The target was an S23 ribosomal protein from an unclassified member of the Bacillota, or possibly one domain of it.

Target sequence: MNEFLIVKNMKQFIMSLDNIIINYPRKEHVIKDRLFNDSLDILYLIYEANYSKNKRNIQVKILSKISMLDFYLERSLKNKYISEKECLKKSNQLLTITKMVHGWIKSDKSKL

Starting nanobody, numbered sequentially along the chain: EVQLVESGGGLVQAGGSLRLSCVASGIGANVNGMAWYRQPPGNERDWVATIIFAVKDYADSVKGRFTVSRDNAKNTLYLQMNSLEPEDTATYYCWDNIEGIWGQGTLVTVSS

Structure prediction before any mutation:
């Protein structure tokens, strides 16, 4: 698996997060902070997994954090903080990253 | 590996409703990037609806009548079909974009 491509895609997701948080009301600062911090945590976990001999537990944490981003995006769309177009763009980015993580898990068959 | 099993098809009168299910099973199964397709008798498979994380999209012919949804806890994709028409008669398939696999299909017949 090409770990460089996972990192590249995750950095692009993080760097474009300003496009979706710009219209969040001040009272939503906790969710806004969680969206950003969980995204940074995913990038950290990708690096940690890349340096680790036993990657599976870390890879599962990445998928779990992606599920939390899914929830934050769903909530943001429902509350109309982001447009459908913005949500679709971010959801497609997450799908690409998710496919890469699944492929990464499959290539690490030494755990089987 | 991931496997998809559709259910809920059957015979229904025009104007009726059906709810289809697609259960994803196996290691790594999820319903984060899924779609419904249908194949009318003697025709090609046509796209019906897509769900990518929080975002849903529909073919024009089913908008307002069909609703795609998911239950992440059960790894299950749903298609709620209301106001069914004879033209909706088809074998309905779920598609997993992450794994690149199809289910076996479930037959829906809408009578006049």
């Amino acid at each position: 698996m090409n770990e460089f491509l996972i990192v590249k895609n995750m950095k692009q997701f993080i760097m474009s997060l300003d496009n979706i948080i710009i219209n969040y009301p001040r009272k939503e600062h906790v969710i806004k902070d969680r969206l950003f911090n969980d995204s940074l945590d995913i990038l950290y976990l990708i690096y940690e997994a890349n340096y680790s001999k036993n990657k599976r537990n870390i890879q599962v944490k990445i998928l779990s954090k992606i599920s939390m981003l899914d929830f934050y995006l769903e909530r943001s769309l429902k509350n109309k903080y982001i447009s459908e177009k913005e949500c679709l763009k971010k959801s497609n980015q997450l799908l690409t990253i998710t496919k890469m993580v699944h492929g990464w898990i499959k290539s690490d068959k030494s755990k089987l | 590996e991931v496997q998809l099993v559709e259910s809920g098809g059957g015979l229904v009168q025009a104007g009726g409703s059906l709810r289809l299910s697609c259960v994803a099973s196996g290691i790594g199964a999820n319903v984060n990037g899924m779609a419904w397709y249908r194949q009318p008798p003697g025709n090609e498979r046509d796209w019906v609806a897509t769900i990518i994380f929080a975002v849903k999209d529909y073919a024009d012919s089913v908008k307002g009548r069909f609703t795609v949804s998911r239950d992440n806890a059960k790894n299950t994709l749903y298609l709620q079909m209301n106001s069914l028409e004879p033209e909706d008669t088809a074998t309905y398939y779920c598609w997993d974009n992450i794994e690149g696999i199809w289910g076996q299909g479930t037959l829906v017949t809408v009578s006049s």

All structures and binding outcomes described here were computed, and none rests on an experimental measurement.

## Step 1: E99→I

In CDR3 of the binder, E99 formed a salt bridge with target K106. The E99→I variant's engagement with the target was predicted to fade, so the starting design remained the template, the best design so far and the basis for further mutation. Isoleucine packed against target H102, but the salt bridge was gone, as was the hydrogen bond from binder N97 to target K99. The nonpolar contact apparently did not repay these polar losses.

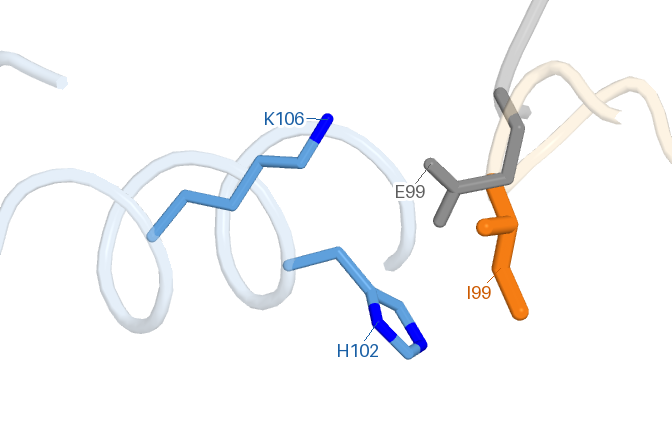
E99→I beside target H102 and K106, with the old side chain in gray, the new one in orange and target residues in blue. Dashes in these pictures mark polar contacts in a single prediction; the discussion ignores those that don't recur across predictions.

## Step 2: I52→L/F53→Q/E99→D

In CDR2, I52 rested on target S91 and L95, while F53 lay against target I66, D70, S91, L94 and L95; binder E99 paired with target K106. Predicted binding was greatly diminished in this mutant, and the template was kept. No reliable pose emerged. Placing a polar amide on a largely hydrophobic patch was a plausible cause, although the reshaped residue 52 and shortened acid could also have contributed.

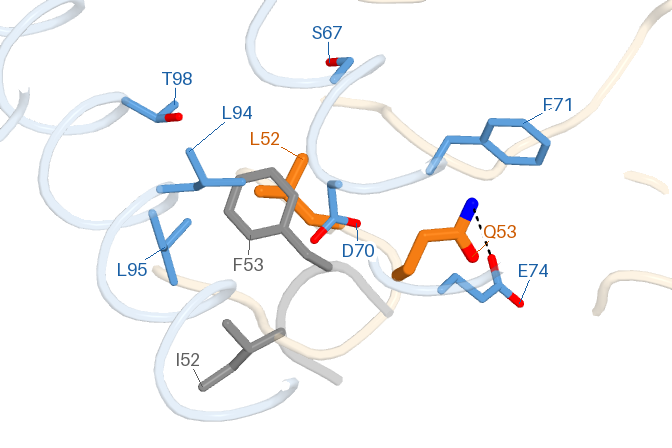
F53→Q and I52→L near target D70, F71, E74, L94 and L95.

## Step 3: F53→L/A54→T/I98→D

Beside binder F53, A54 touched target E74 and hydrogen-bonded through its backbone to target D70. In CDR3, I98 packed against target L95, T98, K99 and H102. The predicted interface was far worse than the template's, and the variant was discarded. It could not be placed with confidence. Removing an aromatic ring and putting a charge at a packing position were both potentially costly, but their effects were inseparable here.

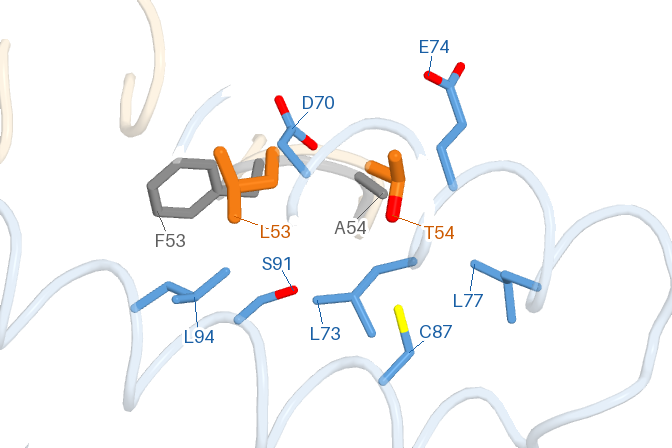
F53→L and A54→T laid onto the template's pose, near target D70, E74, S91 and L94.

## Step 4: N30→T/N97→F/I98→Y

N30 in CDR1 and N97 in CDR3 hydrogen-bonded to target H102 and K99, respectively, and binder I98 packed against both. Modelling suggested essentially unchanged binding, so the template stood. T30 only grazed target H102, F97 leaned on target L95, and Y98 retained the isoleucine's partners. The binder also gained a backbone hydrogen bond from G28 to target H102 and a contact between A54 and target L73. These gains may have offset the lost side-chain hydrogen bonds.

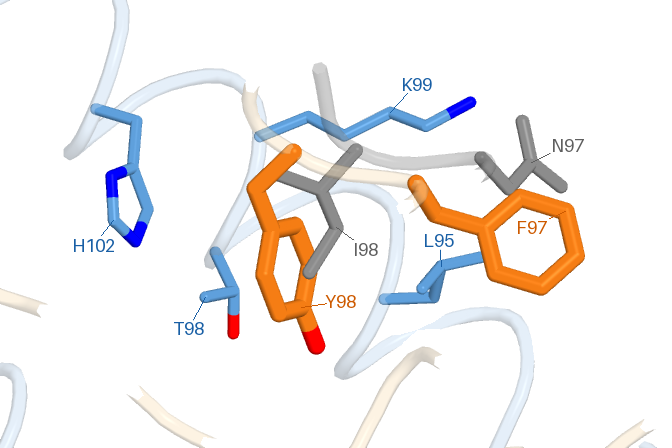
I98→Y and N97→F with target L95, T98, K99 and H102.

## Step 5: I52→D/D57→S/E99→L

Binder I52 contacted target S91 and L95, and binder E99 bridged to target K106, whereas D57 in CDR2 had no consistent partner. The predicted effect was much weaker binding, and none of these mutations was retained. The model found no dependable arrangement of the complex. Aspartate at position 52 was the most plausible culprit, because burying a carboxylate against leucine strips away water without supplying a countercharge.

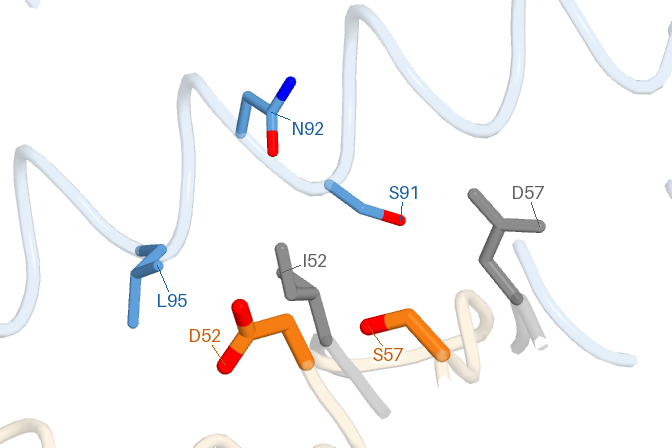
I52→D and D57→S, with target S91, N92 and L95.

## Step 6: G28→F/K56→T/E99→L

G28 in CDR1 scarcely reached target H102, K56 in CDR2 made no persistent contact, and binder E99 still paired with target K106. This variant's engagement was predicted to intensify, and it became the template. F28 extended the interface onto target R56, V60, L63 and I105, while L99 packed against target H102 and T56 remained unengaged. Since a similar aliphatic substitution at position 99 had been unfavorable in step 1, the newly covered hydrophobic surface was the likeliest source of the gain, though F28 was not tested alone.

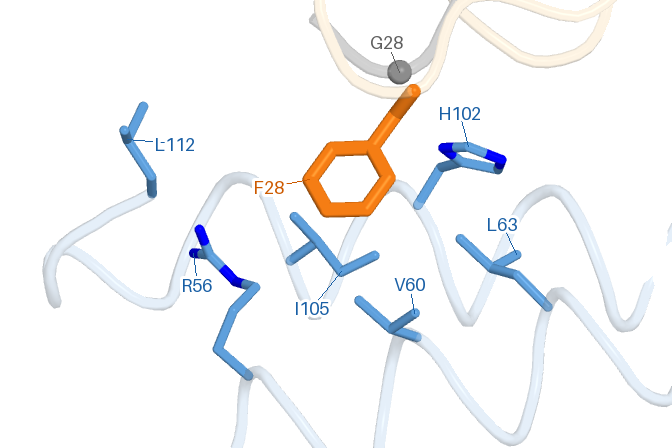
G28→F among target R56, V60, L63, H102 and I105.

## Step 7: F53→L

The ring of binder F53 spanned target I66, D70, S91, L94 and L95. With F53→L, predicted binding was sharply diminished, and phenylalanine was kept. This single mutation was enough to leave the complex without a credible pose. Leucine is also hydrophobic, so the site probably required the size and flat face of the ring as well as nonpolar character.

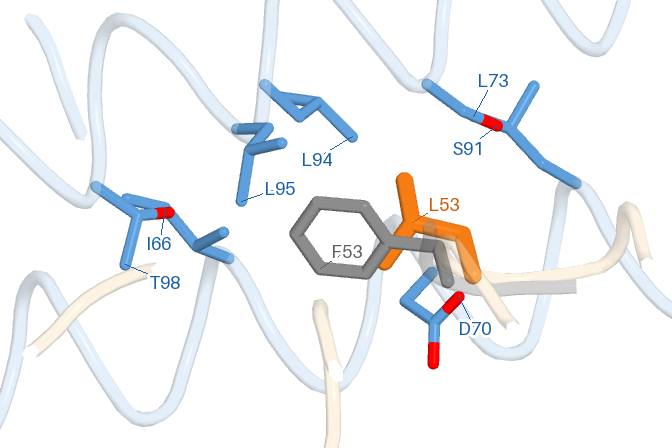
F53→L amid target I66, D70, S91, L94 and L95.

## Step 8: F28→Y/I52→L/V55→I

Binder F28 covered target R56, V60, L63 and I105. In CDR2, I52 met target S91 and L95, and V55 met target C87 and L88. The modelled interface fell far below that of the template, which was retained. Conservative as the mutations were, no pose was well supported. An added hydroxyl, shifted branching or an extra methyl group might each have disturbed a close fit; notably, I52→L had also been present in step 2.

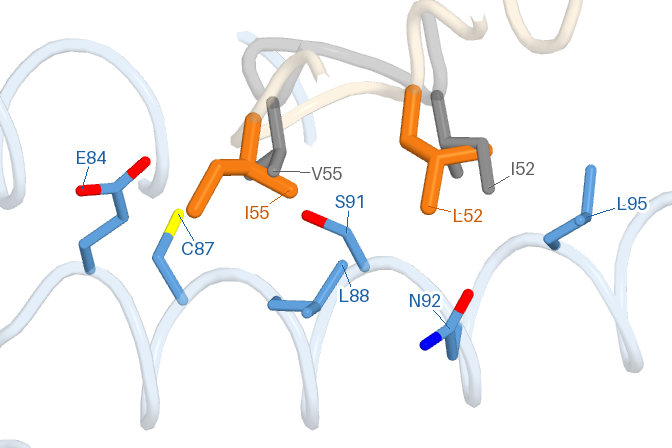
V55→I and I52→L laid onto the template's pose, near target C87, L88, S91 and L95.

## Step 9: I52→P/V55→D/N97→Y

Binder I52 and V55 packed along the target helix bearing C87, L88, S91 and L95, and binder N97 hydrogen-bonded to target K99. The calculation predicted much poorer binding, leaving the template unchanged. The variant's placement was uncertain. Proline could have distorted CDR2, and aspartate brought charge to a nonpolar contact. Y97 was a less obvious suspect, as an aromatic residue had been accommodated there in step 4.

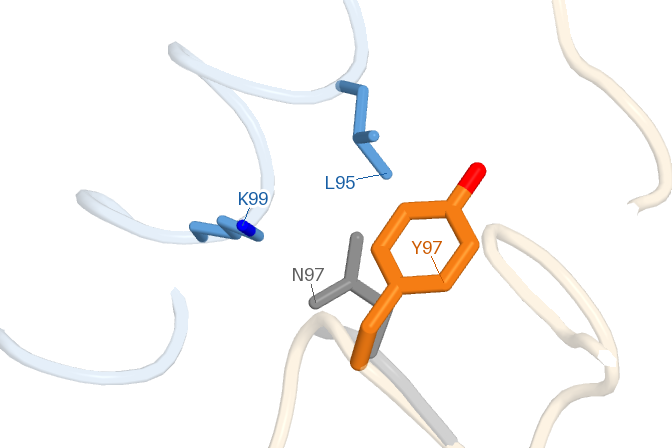
N97→Y laid onto the template's pose, beside target L95 and K99.

## Step 10: A54→I

In the template, A54 of CDR2 packed only against target E74. The computed effect of A54→I was weaker binding, so alanine stayed. Isoleucine reached target L73, L77 and C87 in addition to E74, and the contacts alone therefore did not explain the decline. A bulky, β-branched residue may have strained the loop next to binder F53.

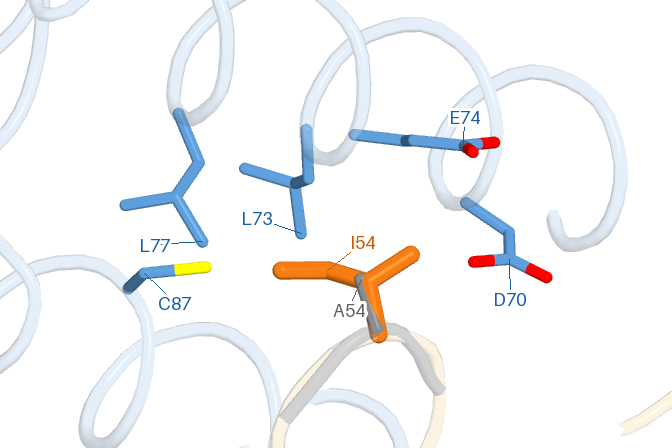
A54→I against target L73, E74, L77 and C87.

## Step 11: N30→Q/A54→R/I98→F

Binder N30 now only brushed target H102, binder A54 touched target E74, and binder I98 lay on target L95, T98, K99 and H102. The variant's engagement was expected to fade severely, and it was set aside. No convincing complex was obtained. Although arginine might in principle have paired with target E74, all three side chains had grown, making crowding a reasonable explanation.

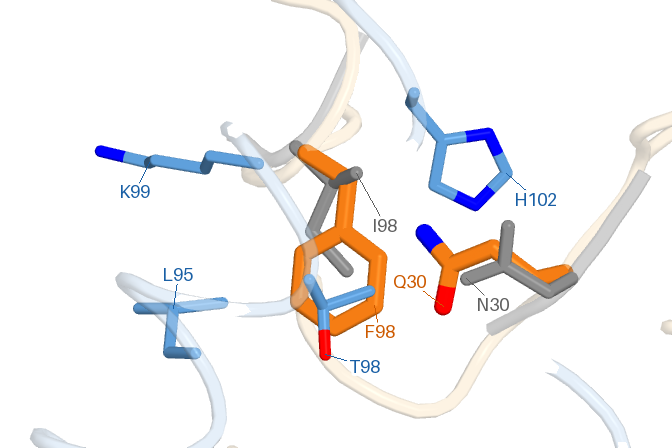
I98→F and N30→Q laid onto the template's pose, near target L95, T98, K99 and H102.

## Step 12: N97→E

N97 in CDR3 offered a neutral hydrogen bond to target K99. Predicted binding was enhanced by N97→E, and this mutant became the template. Glutamate formed a salt bridge with the same lysine. The gain belonged to this mutation alone and most likely reflected the addition of charge complementarity to an existing polar contact.

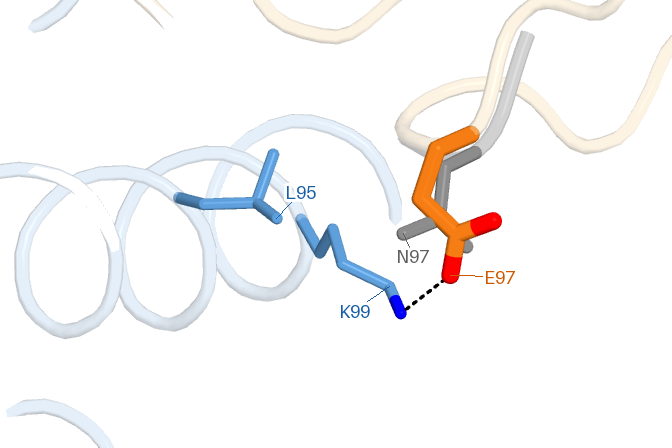
N97→E beside target L95 and K99.

## Step 13: F28→L/D57→S/L99→Y

At this stage binder F28 packed against target V60, L63 and I105, binder D57 had no stable partner, and binder L99 rested on target H102. The predicted interface was better than the template's, and all three mutations were carried forward. L28 kept the contacts with target L63 and I105, and S57 stayed unengaged. Y99 both packed against target H102 and hydrogen-bonded to it. This dual interaction plausibly helped, although no variant separated it from the other changes.

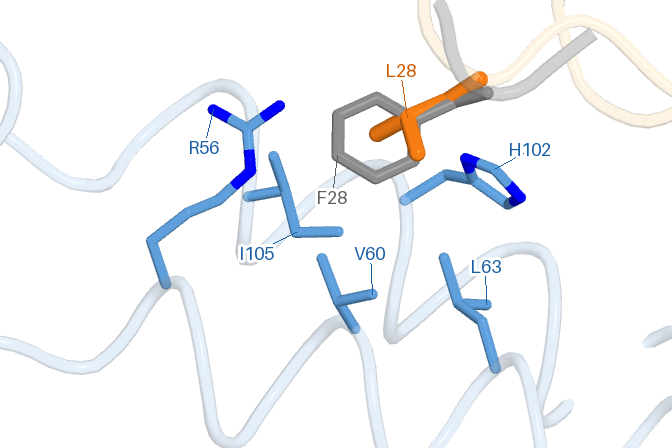
F28→L near target V60, L63 and I105.

## Step 14: G33→A/E97→A/Y99→L

G33 in CDR1 lightly touched target L95. Binder E97 packed against and formed a salt bridge with target K99, while binder Y99 packed against and hydrogen-bonded to target H102. Modelling suggested far poorer binding, and the template was kept.

A33 remained marginal, A97 hardly reached the lysine, and L99 preserved only the packing. The binder also lost the contact of L28 with target L63 and a hydrogen bond from N30 to target H102. Binder A54 gained a backbone hydrogen bond to target D70 and packing on L73, apparently too little to make up for the polar interactions lost from CDR3 and CDR1.

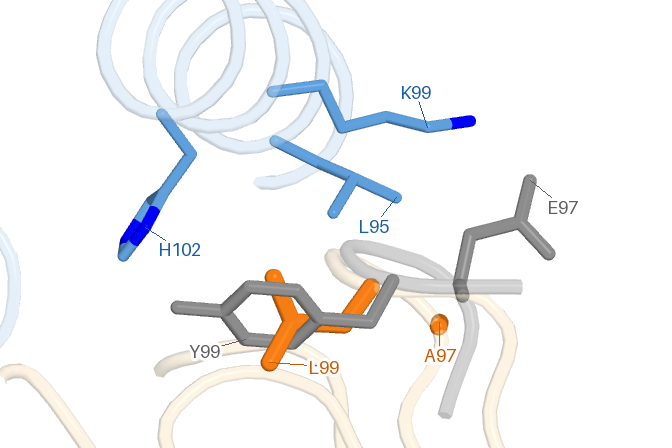
E97→A and Y99→L with target L95, K99 and H102.

## Step 15: G33→S/F53→L/A54→E

Binder G33 sat at the edge of target L95, binder F53 occupied the patch around target I66 and L94, and binder A54 met target E74. The expected effect was much weaker binding, so the template persisted. No trustworthy pose was found. F53→L had done as much by itself in step 7, and E54 may have added repulsion from target D70 and E74.

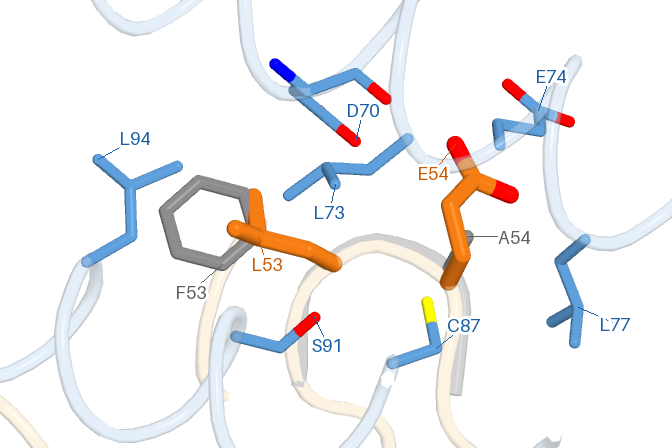
F53→L and A54→E laid onto the template's pose, near target D70, E74, S91 and L94.

## Step 16: I98→Y

Binder I98 packed against target L95, T98, K99 and H102. The I98→Y variant's engagement was predicted to fade drastically, and isoleucine was retained. The variant had no well-defined pose, even though Y98 had been accommodated in step 4 alongside T30 and F97. Tolerance of the larger ring thus seemed to depend on its neighbors, which here included E97 and Y99.

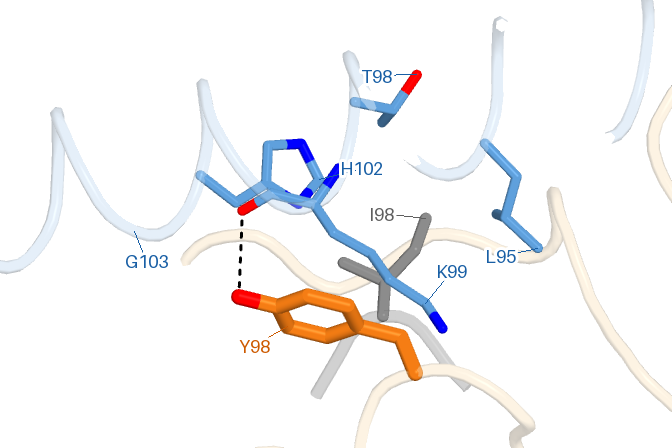
I98→Y among target L95, T98, K99, H102 and G103.

## The final design and the target's preferences

The best design was that of step 13, carrying G28→L/K56→T/D57→S/N97→E/E99→Y relative to the start. Its interface was modelled with confidence, and its predicted binding was far better than that of the starting nanobody.

Final sequence: EVQLVESGGGLVQAGGSLRLSCVASGILANVNGMAWYRQPPGNERDWVATIIFAVTSYADSVKGRFTVSRDNAKNTLYLQMNSLEPEDTATYYCWDEIYGIWGQGTLVTVSS

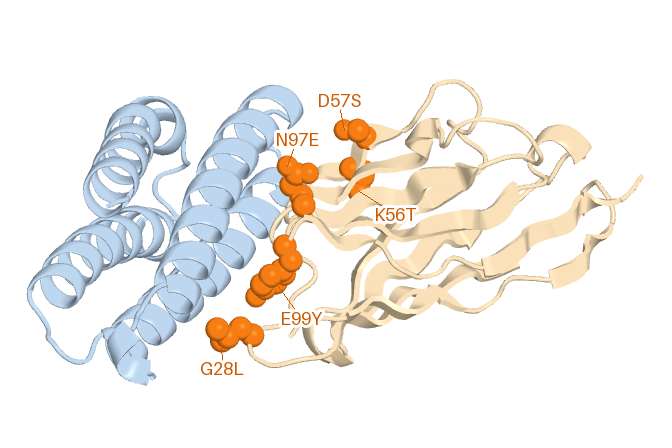
The final complex, with the target in pale blue, the binder in pale orange and side chains that differ from the start as orange spheres.

The predictions favored a closely fitted hydrophobic core on the target's helices: binder F53 against target I66, L94 and L95, and binder I98 against target L95, T98, K99 and H102. A small alanine was preferred at binder position 54. Binder I52 and V55, near target L95 and L88, also appeared worth preserving, though neither was mutated alone. Leucine or phenylalanine at binder position 28 extended the interface to target L63 and I105.

Around this core, the predictions favored matched polar partners: binder E97 for target K99, and binder Y99 and N30 for target H102. Framework R70 of the binder retained its salt bridge with target D70, but was never varied. The changes to avoid were shrinking F53, enlarging A54, enlarging I98 in the final CDR3 context and, on evidence from combined mutations only, placing acids at the packing positions or stripping the polar groups from positions 97 and 99.